Interviewer: The target is a DUF5678 domain-containing protein from a Planctomycetota bacterium: MISAEFRANRQNFPEAELEKYRGHWVAFRADGRSIIAHAATIEDLQQRLAEQSHKPDEVVVERVLDEDSCLGAEEL

The starting nanobody, numbered sequentially, is: QVKLEESGGGLVQAGGSLRLSCAASGSISNNTIMGWFRQAPGKEREFVADINSYTGYTYYADSVKGRFTIYRDNYKNTVYLQMNSLKPEDTAVYYCNAYVTTTGEEYWGQGTQVTVSS

A model of the two together, with the target as the first chain:
């Protein structure tokens, strides 16, 4: 389900927003424009998505790496 | 870097089944989506199915829903496409694809021919 729209929006997604979720799992909208949920573990994220009535095909999940350098703090 | 090797293509009668395999060599991260595209002669390459290699979430093109199943092995290095109820319209070269969501890196296999005869 990785659309061209998701690919473009994800690659342009602000690093400062991703920094908020460092070491967590996030769920992007299928179009990649926003993060709609997050959790410390994939199991918790899947539960939150179900509680919000989001189907697996409506989101793209990703673990935000905790070893990445955060450049967004200076750019905020 | 990742290298993808497809196998399992061939000739099959309409209504038959095939299983494609795509083995990834090299490091596969949690943020890798693996899947299949196909291209028939004279047509644009089209999406078939993908799977998140870590979570197991799957997606299918409408044209294959209910007939094709994508799944992965326990080591998450190999992705399979089980193709059932094959139709002549499924005839194409099937390409394995890997997409790393965090970096935007994309890898393609060499393709494997699937031919469905009536």
């Amino acid at each position: 389900m990785i659309s061209a729209e998701f690919r473009a929006n994800r690659q342009n997604f602000p690093e400062a927003e991703l920094e908020k979720y460092r070491g967590h799992w996030v769920a992007f909208r299928a179009d990649g424009r926003s993060i709609i949920a997050h959790a410390a573990t994939i199991e918790d994220l899947q539960q939150r998505l179900a509680e919000q009535s989001h189907k697996p095909d409506e989101v793209v999940v990703e673990r935000v790496l905790d070893e990445d350098s955060c450049l967004g703090a200076e750019e905020l | 870097q990742v290298k993808l090797e497809e196998s399992g293509g061939g000739l099959v009668q309409a209504g038959g089944s095939l299983r494609l395999s795509c083995a990834a060599s090299g490091s596969i991260s949690n943020n890798t989506i693996m899947g299949w595209f196909r291209q028939a002669p004279g047509k644009e390459r089209e999406f078939v199915a993908d799977i998140n290699s870590y979570t197991g979430y799957t997606y299918y093109a409408d044209s294959v829903k209910g007939r094709f199943t994508i799944y992965r092995d326990n080591y998450k290095n190999t992705v399979y496409l089980q193709m059932n109820s094959l139709k002549p319209e499924d005839t194409a070269v099937y390409y394995c694809n890997a997409y790393v969501t965090t970096t935007g890196e994309e890898y393609w296999g060499q393709g494997t021919q699937v031919t469905v005869s009536s």

Designer: All structures and binding changes here are computed, and none is confirmed by measurement.

Interviewer: True or false: relative to the starting nanobody, Y57→H/N97→Q/T101→E would favor binding.

Designer: False; it is predicted to disfavor binding, so the start remains our reference. Binder Y57 lies against target Q46, P56 and V61 and hydrogen-bonds to Q46. Binder T101 hydrogen-bonds to target Q11 and E62, while binder N97 only grazes target R7. The variant cannot be placed reliably. A glutamate might repel target E62, but the blame cannot be divided.

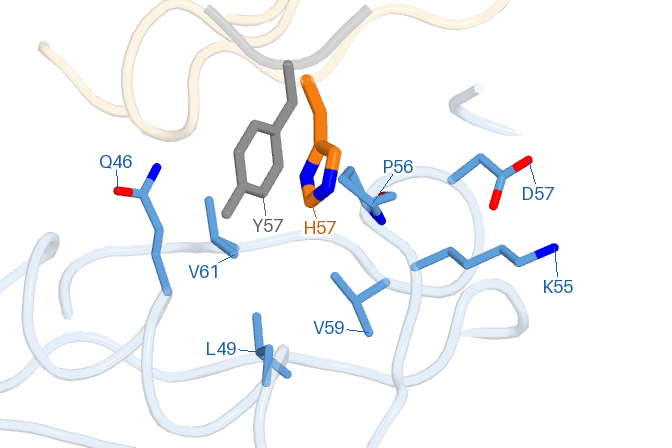
Binder Y57→H overlaid on the earlier pose near target Q46, P56 and V61, with the old side chain gray, the new orange and target residues blue. Each close-up shows one of several predicted models, with close polar atoms joined by dashes; the text counts only contacts that most of the models share.

Interviewer: Is the N52→Q variant predicted to bind more strongly?

Designer: Yes, much more strongly, and it becomes the reference. In CDR2, asparagine hardly reaches target V61, whereas glutamine hydrogen-bonds to the backbone of target V59 and V61. The extra methylene probably brings the amide within reach of that strand.

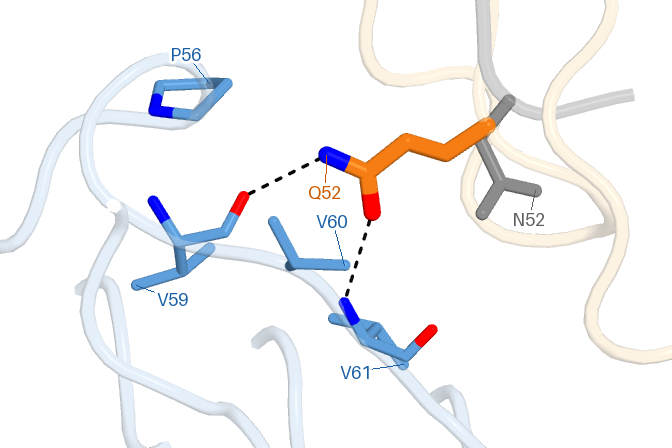
Binder N52→Q beside target V59, V60 and V61.

Interviewer: Does S27→V/D50→W/G104→V compromise recognition?

Designer: Yes, severely in the prediction, so it is dropped. Binder D50 hydrogen-bonds to the backbone of target M1, binder G104 brushes target Q11, and binder S27 has no lasting contact. No dependable pose emerges for the variant. Tryptophan could crowd the target's N-terminus, though this trial cannot isolate that.

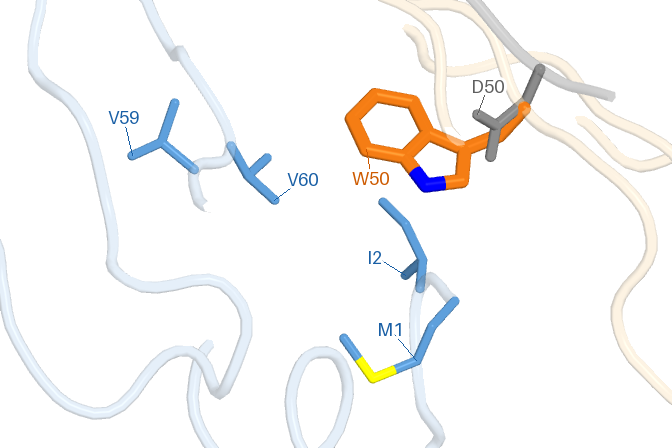
Binder D50→W near target M1, I2, V59 and V60.

Interviewer: Is N31→T/T102→Y/T103→H worse at binding than the reference?

Designer: Yes, it is predicted to be far worse, and the reference stays. Binder N31 and T102 both rest on target E62, N31 also hydrogen-bonds to the backbone of target R63, and binder T103 skims target Q11. The variant's placement is uncertain. Losing the amide or adding rings in CDR3 could each matter.

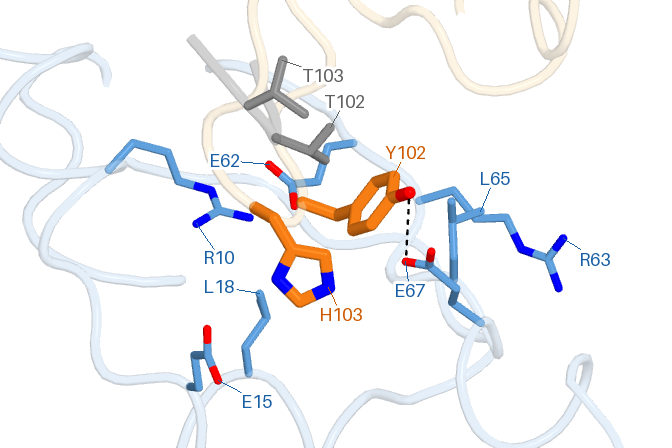
Binder T102→Y/T103→H near target R10, E62 and L65.

Interviewer: Is S29→I expected to keep, gain or lose binding?

Designer: It is likely to gain binding, and we carry it forward. Neither side chain at this CDR1 position touches the target consistently, so the contacts do not explain the gain.

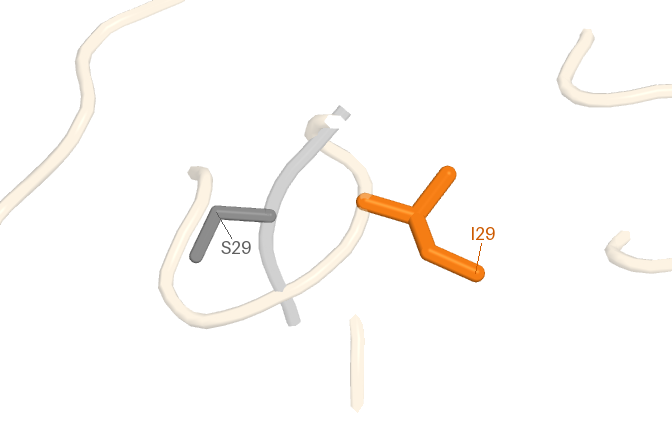
Binder S29→I, with the old binder overlaid on the new pose and no target residue close enough to draw.

Interviewer: Should T102→S be avoided?

Designer: Not necessarily; it is predicted to be neutral, and the reference keeps threonine. That CDR3 residue sits against target E62, while serine only brushes target R10 and E62. Binder T101 picks up target V60, perhaps offsetting the missing methyl.

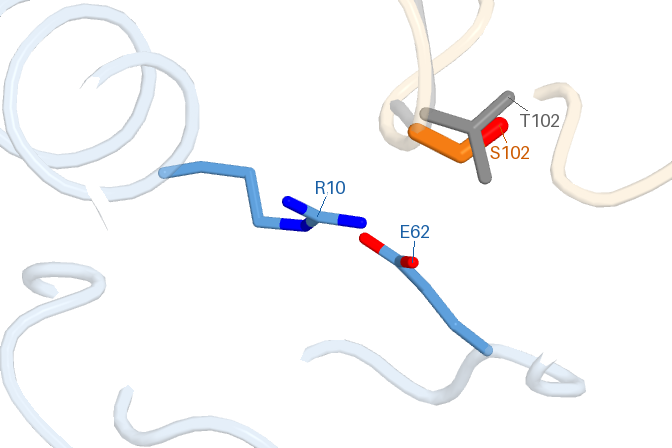
Binder T102→S beside target R10 and E62.

Interviewer: True or false: T101→A would favor binding.

Designer: False; predicted binding falls sharply, and T101 stays. Threonine contacts target F6 and hydrogen-bonds to target E62 and, through its own backbone, to target Q11. Alanine merely rests against E62, and binder T102 loses its contact there. Threonine's pairing of a hydroxyl and a methyl seems to suit a site between a carboxylate and a ring.

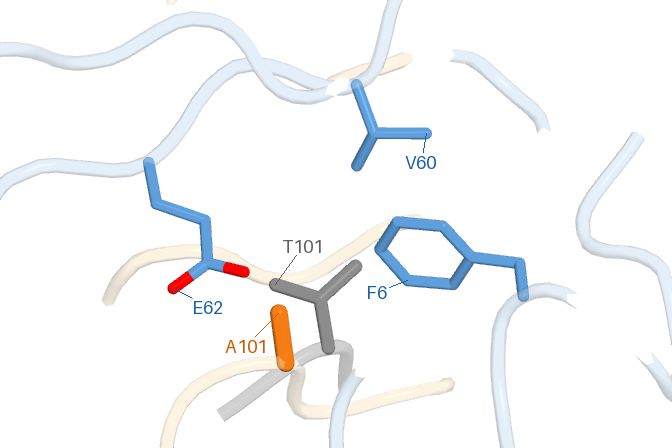
Binder T101→A among target F6, V60 and E62.

Interviewer: Is Y99→F predicted to bind more strongly?

Designer: No, it appears much weaker and is set aside. Both CDR3 rings lie against target I2 and R7, and phenylalanine adds target F6. Binder N31 and D50 also gain contacts, but binder T101 loses its backbone hydrogen bond to target Q11. The tyrosine hydroxyl, which bonds to Q11 in the starting design, may help position the loop, though the contacts explain the loss only partly.

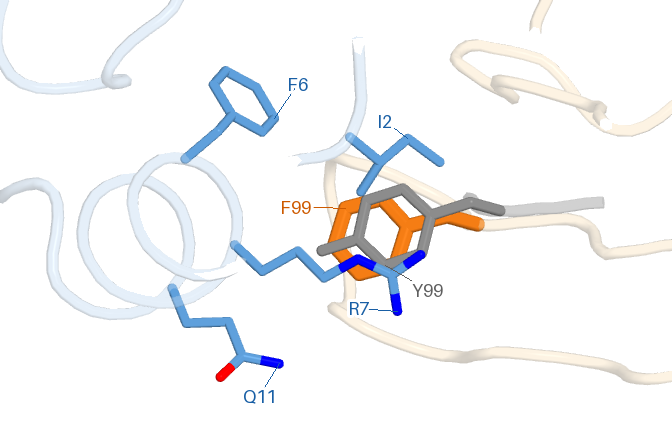
Binder Y99→F among target I2, F6, R7 and Q11.

Interviewer: Does Q52→N compromise recognition?

Designer: Yes, the predicted loss is large, so glutamine stays. It bonds to the backbone of target V59 and V61, and reverting leaves no trustworthy pose. This again suggests that asparagine is too short.

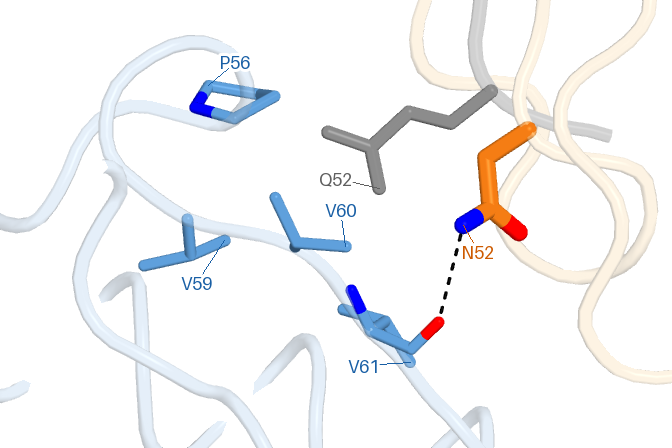
Binder Q52→N near target V59, V60 and V61.

Interviewer: Is Y57→D worse at binding than the reference?

Designer: Yes, far worse by prediction, and it is discarded. This CDR2 tyrosine now covers target L49, P56 and V59, whereas aspartate keeps only P56. A short, charged side chain is probably a poor match for that nonpolar patch.

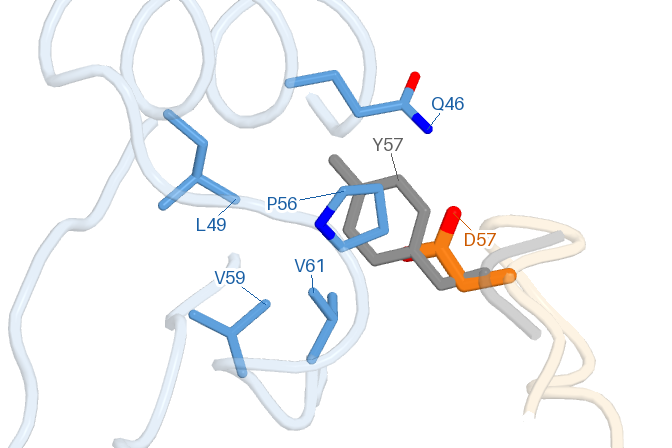
Binder Y57→D near target L49, P56 and V59.

Interviewer: Would T101→D keep, gain or lose binding?

Designer: It is expected to lose a great deal, leaving the reference unchanged. Threonine engages target F6, Q11 and E62, but the aspartate variant has no convincing pose. Its charge may repel E62. Since alanine also fares poorly, losing threonine's own interactions probably matters too.

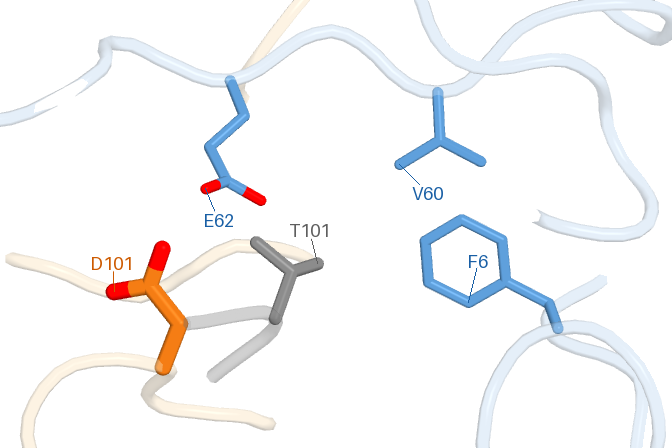
Binder T101→D overlaid on the earlier pose beside target F6, V60 and E62.

Interviewer: Should I33→F/Q52→N/T102→S be avoided?

Designer: Yes, predicted binding drops steeply, and we keep the reference. In CDR1, phenylalanine retains isoleucine's contact with target I2 and adds target V60. However, binder N52 makes none of glutamine's backbone bonds, binder Y57 loses target V59, and binder S102 loosens against target E62. Q52→N is damaging alone, making it the likeliest cause and leaving phenylalanine's effect unknown.

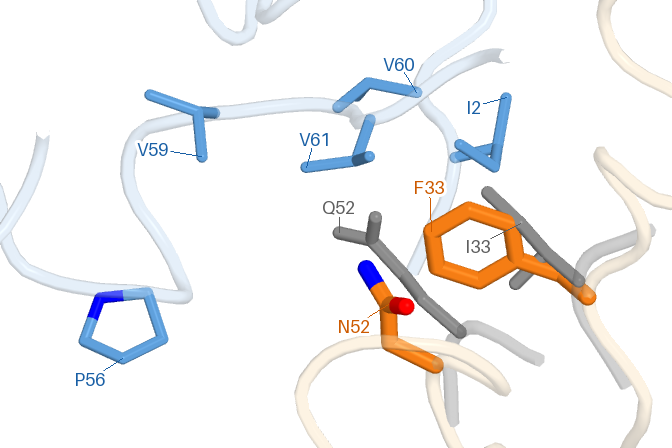
Binder Q52→N and I33→F near target I2, V59, V60 and V61.

Interviewer: True or false: T102→W would favor binding.

Designer: False; it is predicted to weaken binding and is not kept. Tryptophan trades threonine's contact with target E62 for one with target L65, while binder T101 settles against E62. With serine tolerated, this position seems better suited to a small polar residue.

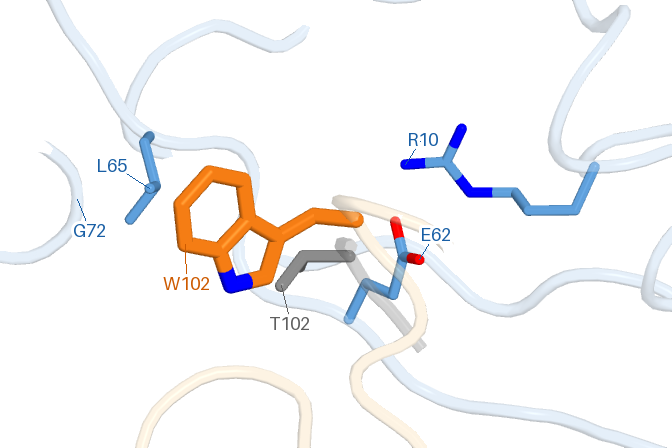
Binder T102→W near target R10, E62 and L65.

Interviewer: Is N30→D/I33→Y/Y57→F predicted to bind more strongly?

Designer: Yes, it appears stronger and becomes the reference. Binder Y33 keeps target I2, adds target V60 and hydrogen-bonds to the backbone of target V61. Binder position 57 exchanges target L49 and V59 for I42, Q46 and V61, retaining P56. Binder position 30 has no regular contact before or after.

The pose also moves. Binder Q52 gives up its backbone bonds and leans on target V61, binder T55 leaves V61 and gains target W25, and binder Y99 reaches target F6. Y33 may take over the hold on the strand, but no substitution can be credited alone.

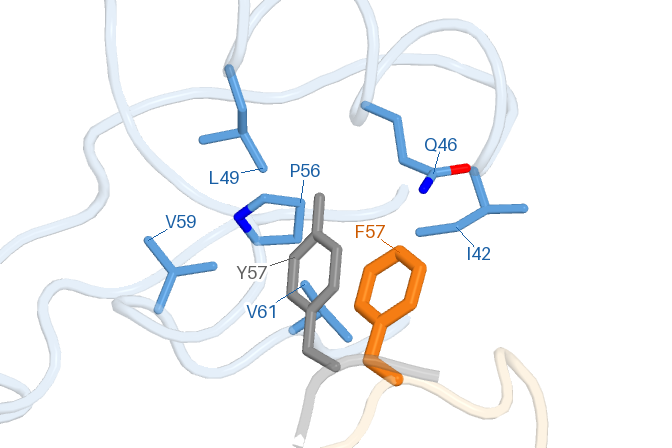
Binder Y57→F among target I42, Q46, P56 and V61.

Interviewer: Does I29→S/S53→V/T102→S compromise recognition?

Designer: No, predicted recognition improves, and this is the new reference. Binder positions 29 and 53 make no persistent contact either way. Binder S102 rests on target E62 as threonine does, and binder T101 gains contact with target F6. These small changes do not clearly explain the result, and the earlier benefit of I29 may depend on context.

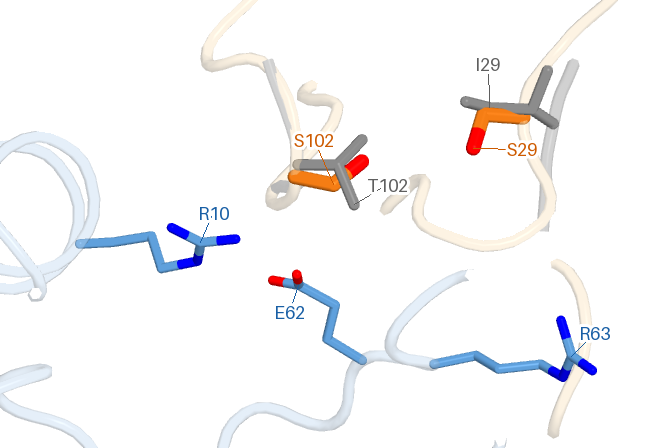
Binder T102→S and I29→S, shown with target R10, E62 and R63.

Interviewer: Is N31→G worse at binding than the reference?

Designer: Yes, it is predicted to be much worse, so N31 stays. Asparagine lies against target E62 and hydrogen-bonds to the backbone of target R63, while glycine holds neither. Removing the side chain probably costs CDR1 an anchor and may make the loop more flexible.

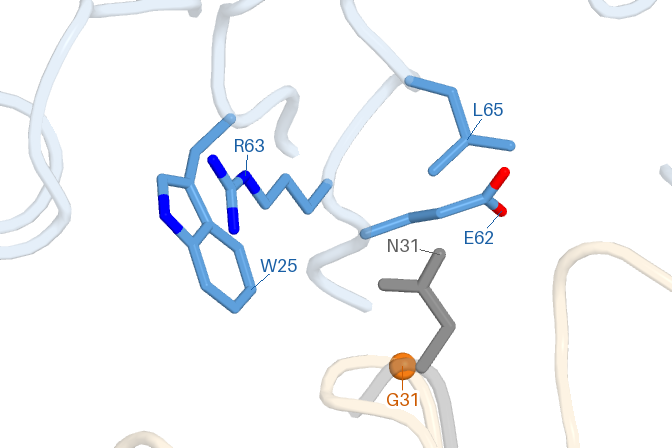
Binder N31→G near target W25, E62 and R63.

Interviewer: Which design is best overall?

Designer: It carries N30→D/I33→Y/N52→Q/S53→V/Y57→F/T102→S, has a confidently modelled interface, and is predicted to bind far better than the start: QVKLEESGGGLVQAGGSLRLSCAASGSISDNTYMGWFRQAPGKEREFVADIQVYTGFTYYADSVKGRFTIYRDNYKNTVYLQMNSLKPEDTAVYYCNAYVTSTGEEYWGQGTQVTVSS

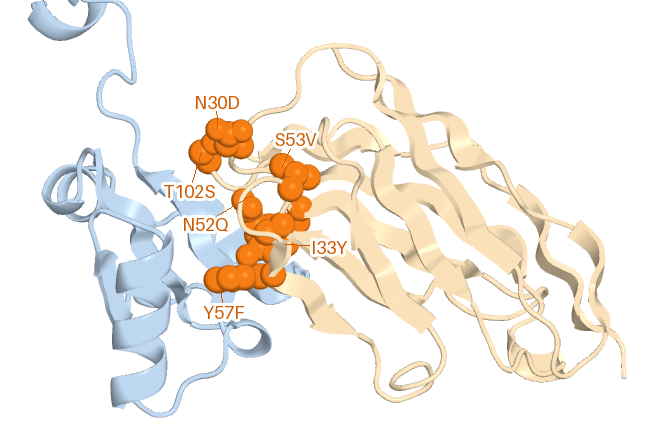
The final complex, with the target pale blue, the binder pale orange and side chains that differ from the start as orange spheres.

Interviewer: What does this target want from a binder?

Designer: The predictions favor side chains that reach the backbone along target V59 to R63. On the binder, that means asparagine at 31, glutamine at 52, whose role shifts from hydrogen bonding to packing, and, with less certainty, tyrosine at 33. They also favor an uncharged aromatic ring at binder 57, over target I42, P56 and V61.

In CDR3, the preferences are tyrosine at 99 against target I2 and R7, threonine at 101 between target F6 and E62, and serine or threonine at 102. Other modelled contacts go untested by substitution: binder F47 and Y59 on target M1, binder Y54 and T55 on target W25, and binder E106 in a salt bridge with target R7.

The predictions argue against shortening binder residues 31, 52 or 101, removing the hydroxyl at 99, placing aspartate at 57 or 101, and putting tryptophan at 102.